An acidic protein surface poses a chemical problem: its carboxylates are well served by water, and a binder must cover the nonpolar groups among them without stranding a charge. The target here was a halobacterial output domain-containing protein from Natrialbaceae, and the binder a nanobody. All complexes were modelled, and all binding outcomes were predictions rather than measurements.

Target sequence: MARDNELVLEITEAVAEREGVDIIELESSLHEAIDTEALESLLATPGVEASVTFTYCGYTVEVDGDGEIRVSEPTPDATPTKAKA

Starting nanobody: QVQLQESGGGLVQPGGSLRLSCAASGDISSLHTTGWYRQSPGKQRELVATITSGGGIIHVYSVKGRFTISRENAKNAWYLQMNSLKPEDTGVYYCHARDYYGEHSWGQGTQVTVSS

Here is the predicted structure of the unmutated complex.
Amino acid sequence: MARDNELVLEITEAVAEREGVDIIELESSLHEAIDTEALESLLATPGVEASVTFTYCGYTVEVDGDGEIRVSEPTPDATPTKAKA
Amino acid sequence: QVQLQESGGGLVQPGGSLRLSCAASGDISSLHTTGWYRQSPGKQRELVATITSGGGIIHVYSVKGRFTISRENAKNAWYLQMNSLKPEDTGVYYCHARDYYGEHSWGQGTQVTVSS
Repeated sequence: MARDNELVLEITEAVAEREGVDIIELESSLHEAIDTEALESLLATPGVEASVTFTYCGYTVEVDGDGEIRVSEPTPDATPTKAKA
Repeated sequence: QVQLQESGGGLVQPGGSLRLSCAASGDISSLHTTGWYRQSPGKQRELVATITSGGGIIHVYSVKGRFTISRENAKNAWYLQMNSLKPEDTGVYYCHARDYYGEHSWGQGTQVTVSS
């Protein structure tokens, strides 16, 4: 059985913790925000550069190839540049 | 089902830009995910970027900051703006859609070649 619910739950819990609420109180579900099946498939695929970034409930969420989740608050004055164009 | 057609591919020098467009034959508001995949010769097809009906975006790290995906439901289309192109971006780019029932739709592909 794929463990797709574990990744979704981990992301949702991390964001809810930053909001200071239970996950049921979040304004939107992760499924509405992103394609969770694509996310889990991407991260489960060996040999893919597996680092994804998205916005959820106003937070920037990063998930790396090891499944490590980082939640950052949006900054009004961002880092020097996102990768140069 | 929904029929998808890519346009905008071609030959470009490293550092250049291309904009891909996907035109859908039907109303894309019924599609959960719309996106772009690519396949280099001898390799597996890989995700480049997706955007959901709610505006959520996923992209692979190698294109972060260089590619921008967007979606226009009213025009039944989505786009991939590709900047700062590298030879490693060379491949066939496919537009992709997934409805709320899990059915996939794919375009026929457009060649992108990044070479001097």

Residues were numbered sequentially along each chain, not by an antibody scheme. Each mutant was made from, and compared with, the best design so far, called the parent. The first parent had no reliably placed binding mode.

According to the model, Ile58Arg, in the nanobody's CDR2, decreased binding. Neither parent nor mutant docked convincingly, so no contact could explain the difference.

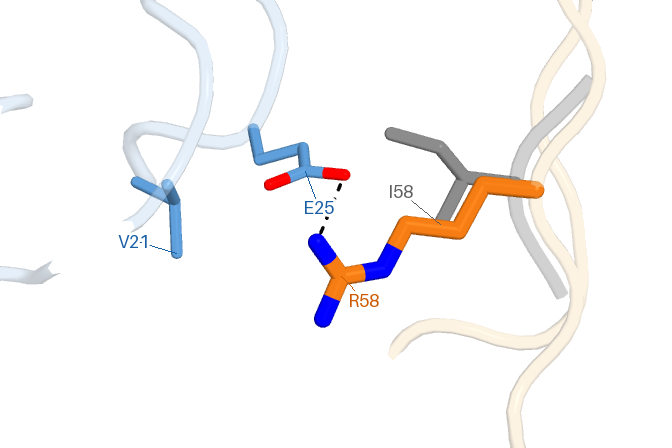
Ile58Arg with target Val21 and Glu25, showing the old side chain in gray, the new in orange and target residues in blue. Throughout, dashed lines are the polar contacts of just the one model drawn; the text follows the consensus of the predictions, so the two can differ.

The predicted effect of Thr52Phe, also in CDR2, was to reduce engagement. With an aromatic ring replacing the small polar side chain, the orientation remained undefined.

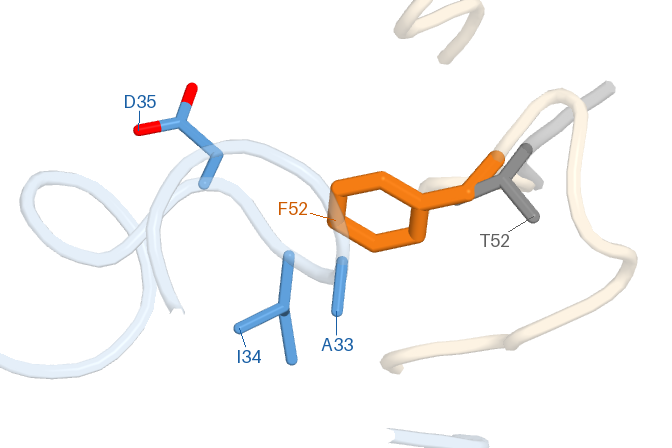
Thr52Phe with target Ala33, Ile34 and Asp35.

The Thr33Gln/Thr52Ser/Gly56Arg mutant, spanning CDR1 and CDR2, showed poorer computed binding. It too lacked a credible pose, and the three contributions could not be separated.

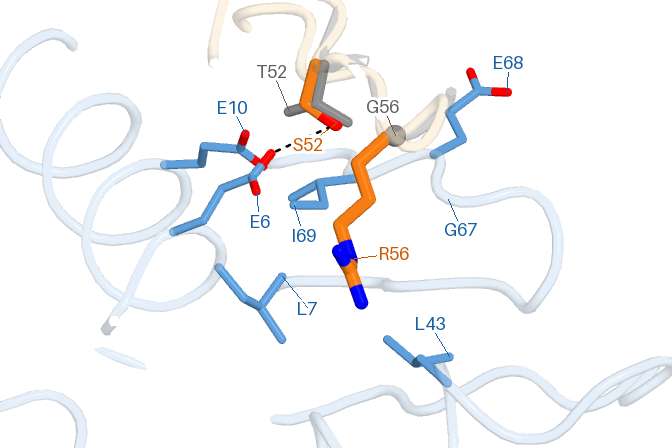
Thr52Ser and Gly56Arg with target residues including Glu6, Glu10 and Glu68.

For Gly54Leu/Gly56Leu/Ile58Leu, predicted affinity worsened. Three leucines in CDR2 failed to settle the complex, suggesting that added hydrophobicity was not enough in itself.

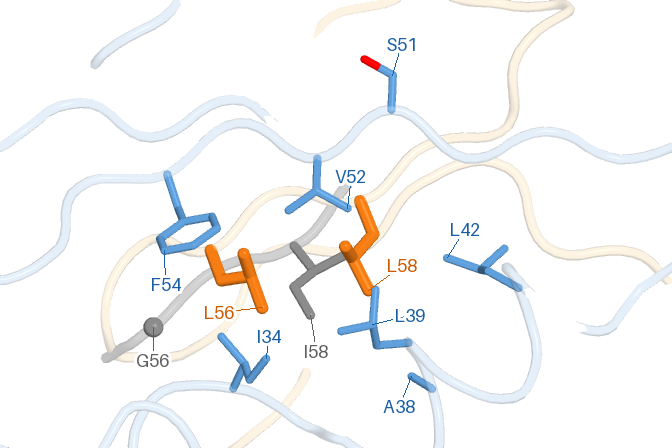
Gly56Leu and Ile58Leu with target residues including Ile34, Leu39 and Phe54.

In the model, Thr52Val increased binding, and this mutant became the parent. A defined complex emerged, with the new valine against Ile34 and Asp35 in a loop of the target. Valine has threonine's shape, with a methyl replacing the hydroxyl. Since phenylalanine had fared worse, the position seemed to need a side chain both nonpolar and compact.

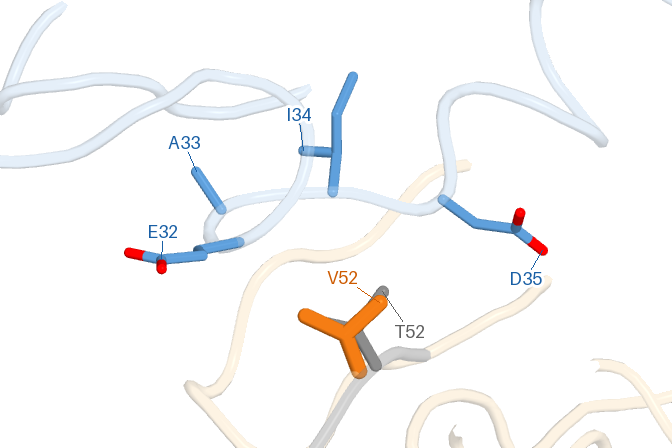
Thr52Val with target Glu32, Ala33, Ile34 and Asp35.

With Arg98Lys, in CDR3, predicted engagement was comparable to the parent's, and the mutation was set aside. Lysine kept the arginine's salt bridges to target Asp35 and Glu37 but not its packing on Glu37, while binder Val60 gained contact with target Leu42.

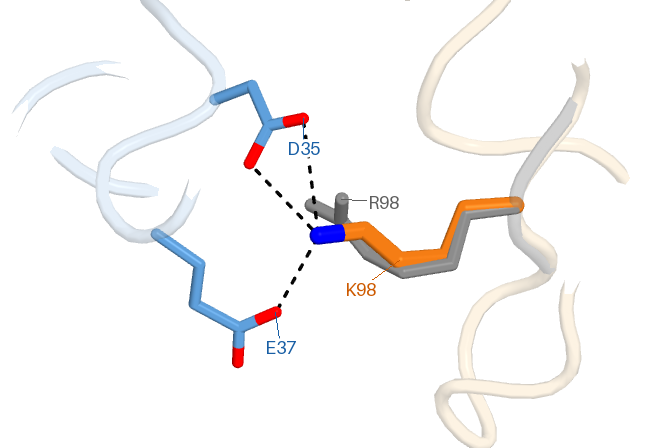
Arg98Lys with target Asp35 and Glu37.

The Arg98His mutant showed essentially unchanged computed binding and was not kept. The shorter, largely neutral histidine only grazed the target's two carboxylates. Those salt bridges apparently added little net stability, perhaps because exposed ion pairs compete with water.

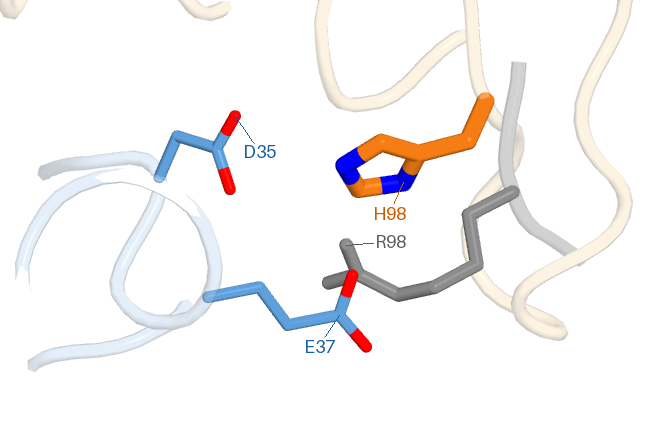
Arg98His with target Asp35 and Glu37.

When Ile58Arg was tested on the Val52 parent, predicted affinity fell sharply. The isoleucine had rested against target Ile34, Asp35, Val52 and Phe54, and with arginine no reliable pose remained. Burying a guanidinium in this mostly hydrophobic patch was probably too costly, even beside an aspartate.

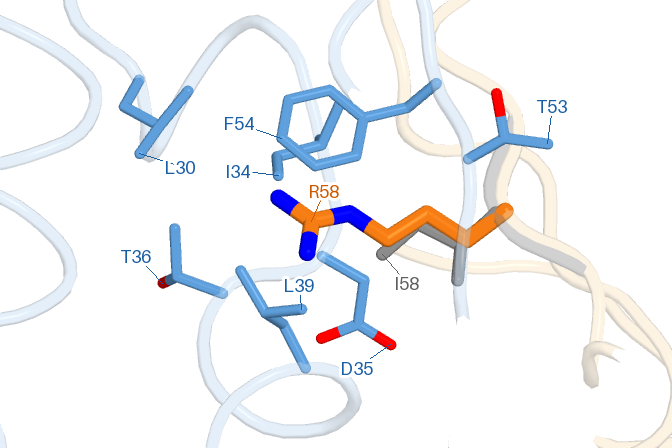
Ile58Arg with target residues including Ile34, Asp35, Leu39 and Phe54.

According to the model, Thr33Asp/Thr50Val/Gly56Met/Ile57Leu left binding about the same, and the parent stayed. The pose shifted. Where glycine had scarcely reached the target, Met56 packed against its Ile34, Ala38, Leu39, Val52 and Phe54, and binder Leu57 formed a backbone hydrogen bond with target Thr53. However, binder positions 33 and 50 lost touch with target Asp35, and positions 52 and 58 with Ile34. Gains and losses seemed to cancel.

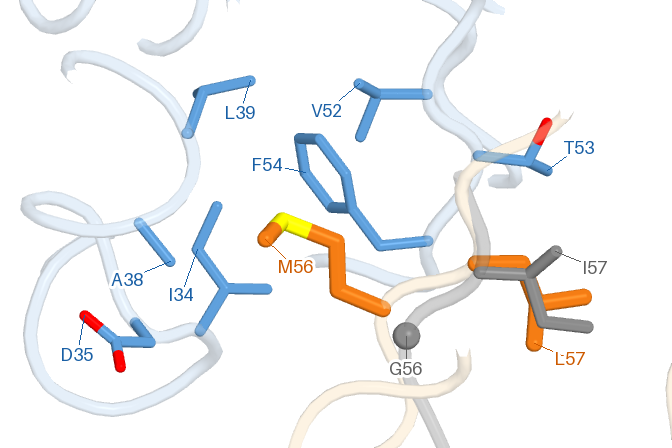
Gly56Met and Ile57Leu with target residues including Ile34, Leu39, Thr53 and Phe54.

The computed effect of Ile57Leu/Ile58Glu/His59Phe/Arg98Lys was greatly reduced engagement, with no dependable pose. The mutations at 57 and 98 had been tolerated before, and His59 had made only glancing contact. Suspicion therefore fell on Glu58, a charge directed at the hydrophobic patch, although this mutant did not isolate it.

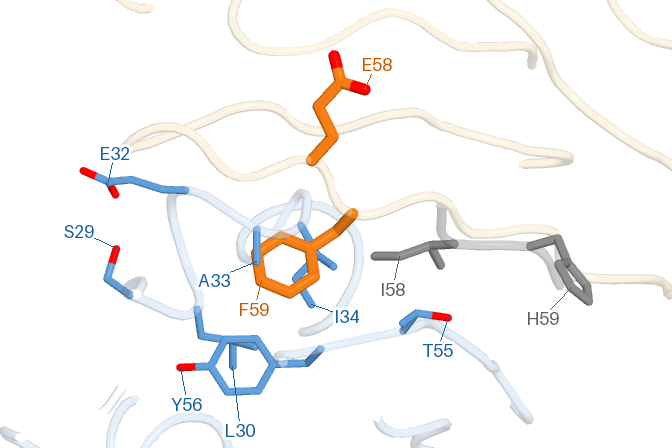
Ile58Glu and His59Phe with target residues including Leu30, Glu32, Ile34 and Tyr56.

The Gly56Lys mutant showed far poorer predicted binding and lost its defined orientation. Glycine had just brushed target Ala33 and Ile34. Because methionine had been accommodated here, albeit with other mutations and a shifted pose, charge near nonpolar surface was a likelier cause than size alone.

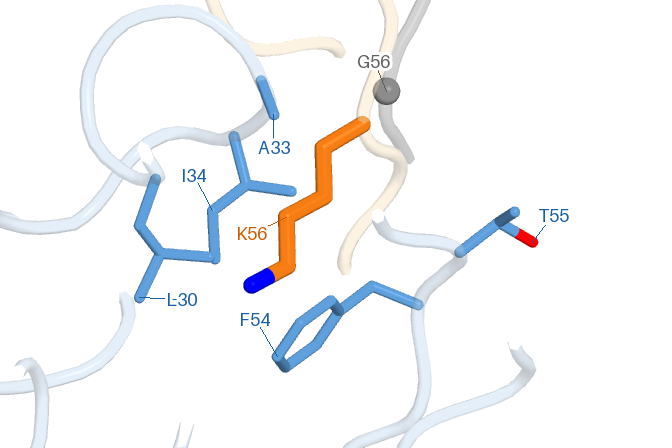
Gly56Lys with target residues including Ala33, Ile34 and Phe54.

For Ile58Met, modelled affinity improved, and the mutation was carried forward. Methionine kept the contacts with target Ile34, Val52 and Phe54, and exchanged Asp35 for the helical Ala38 and Leu39. Binder His59 also gained a backbone hydrogen bond with Thr53 on the target's strand. The flexible, unbranched side chain presumably fitted between helix and strand better than isoleucine, letting the main chains pair.

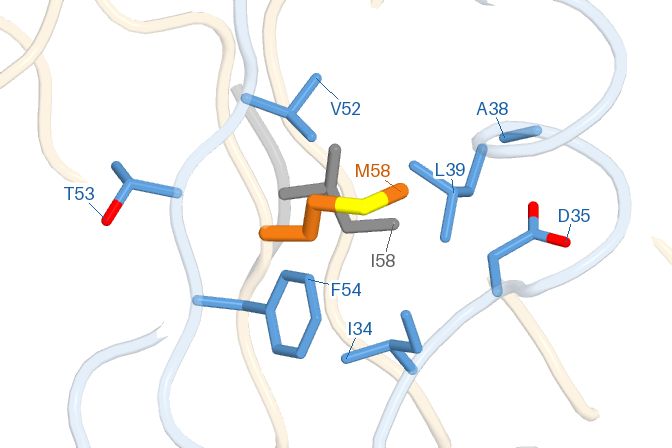
Ile58Met with target residues including Ile34, Ala38, Leu39, Val52 and Phe54.

In the model, Thr33Ser/His59Tyr/Arg98Lys/Gly102Ile increased binding, and all four mutations were kept. Ser33 preserved the hydrogen bond to target Asp35, Tyr59 the backbone bond to Thr53, and Lys98 both salt bridges. Ile102 made a faint new contact with target Glu37, while binder Lys64 lost a salt bridge to target Glu62. These small differences did not explain the gain or identify its source.

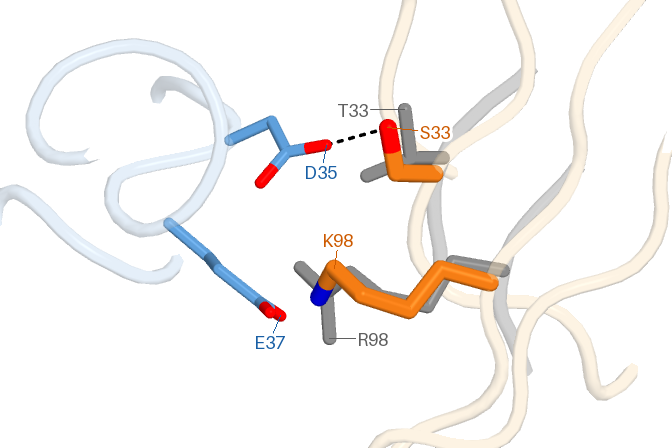
Arg98Lys and Thr33Ser with target Asp35 and Glu37.

The predicted effect of His32Arg/Glu103Arg/His104Pro was improved engagement, making this the next parent. In CDR1, His32 had hydrogen-bonded to the backbone of target His31. Arg32 kept that bond and added others to the Ile34 backbone and Thr36, plus a salt bridge to Glu37. In CDR3, position 103 had no steady contact before or after, and Pro104 gave up a hydrogen bond to Glu37. Binder Met58 traded target Ile34 for Asp35. Arginine's reach and multiple donors made Arg32 the plausible contributor, though it was never tested alone, and the added positive charge at 103 may also have suited the acidic target.

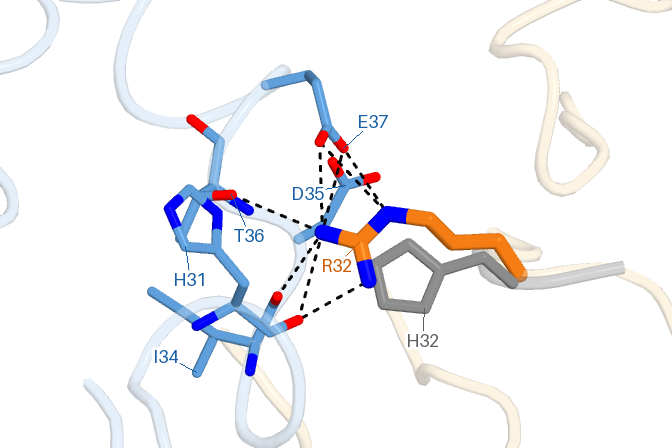
His32Arg with target His31, Ile34, Asp35, Thr36 and Glu37.

The Ile102Leu mutant showed much the same computed binding and was not adopted. Both isomers lay against target Glu37, suggesting that this contact was indifferent to branching.

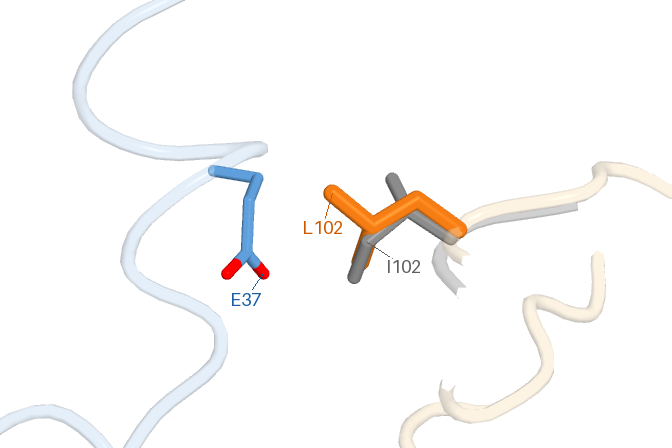
Ile102Leu with target Glu37.

For Ser33Val/Val52Thr/Tyr59Glu/Ile102Met, predicted affinity worsened. Val33 could not hydrogen-bond to target Asp35, and Thr52 touched Ile34 but no longer Asp35. Glu59 retained the backbone bond to target Thr53, and Met102 still met Glu37. Elsewhere, binder Arg32 lost its links to target Thr36 and Glu37. Reversal of the earlier valine gain probably contributed, but the blame could not be apportioned.

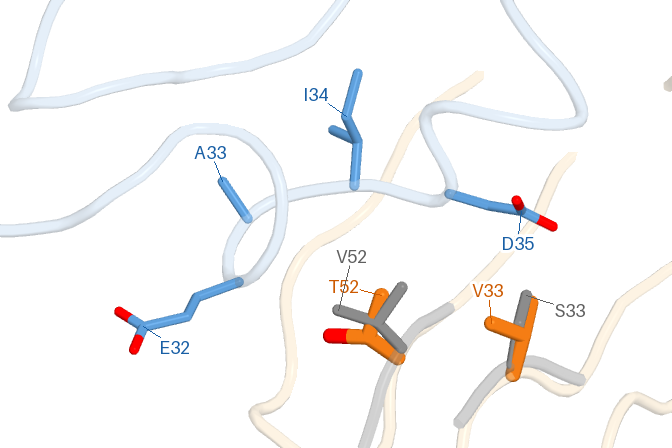
Val52Thr and Ser33Val with target Glu32, Ala33, Ile34 and Asp35.

According to the model, Gly56Arg greatly decreased binding. Glycine had lain lightly against target Ala33, and with arginine the complex could no longer be placed reliably. As with lysine, a long cation seemed unable to find suitable partners here, despite the target's overall acidity.

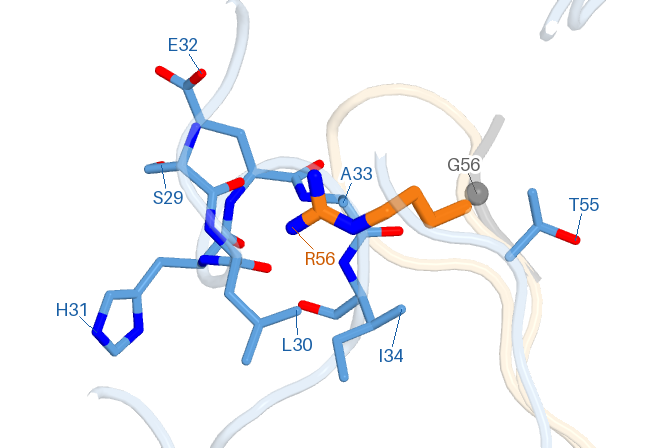
Gly56Arg with target residues including His31, Glu32, Ala33 and Ile34.

The best design was thus His32Arg/Thr33Ser/Thr52Val/Ile58Met/His59Tyr/Arg98Lys/Gly102Ile/Glu103Arg/His104Pro. It had a confidently modelled interface and was predicted to bind far better than the starting nanobody.

Final nanobody: QVQLQESGGGLVQPGGSLRLSCAASGDISSLRSTGWYRQSPGKQRELVATIVSGGGIMYVYSVKGRFTISRENAKNAWYLQMNSLKPEDTGVYYCHAKDYYIRPSWGQGTQVTVSS

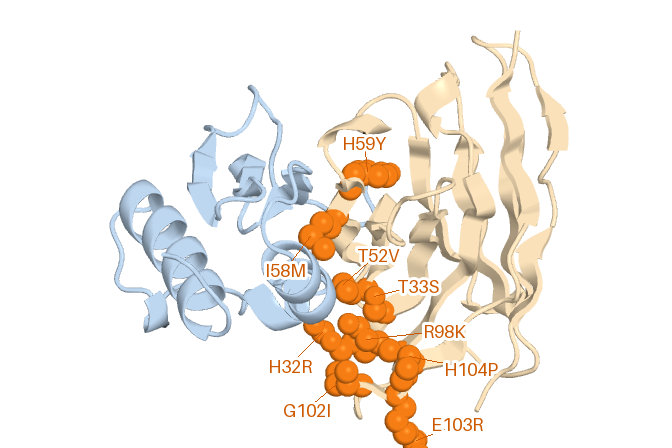
The final complex, with the target in pale blue, the binder in pale orange and side chains differing from the start as orange spheres.

The predictions favored two uncharged anchors in CDR2, each supported by a single mutation: a compact valine at 52 against target Ile34 and Asp35, and a flexible methionine at 58 against target Leu39, Val52 and Phe54. Beside them, binder Tyr59 and framework Tyr61 paired through their backbones with target Thr53 and Ser51, while framework Leu47 covered target Ala38.

Around the target's Asp35 and Glu37, the favored design carried a long cationic donor at 32, a small hydroxyl at 33 and an aliphatic side chain at 102, although these arrived in combinations. Position 98 supplied salt bridges but tolerated their loss. The predictions argued against phenylalanine or threonine at 52, charge at 58, and lysine or arginine in place of Gly56. Positive charge appeared welcome where it could reach the target's carboxylates and backbone oxygens, and costly beside the hydrophobic patch.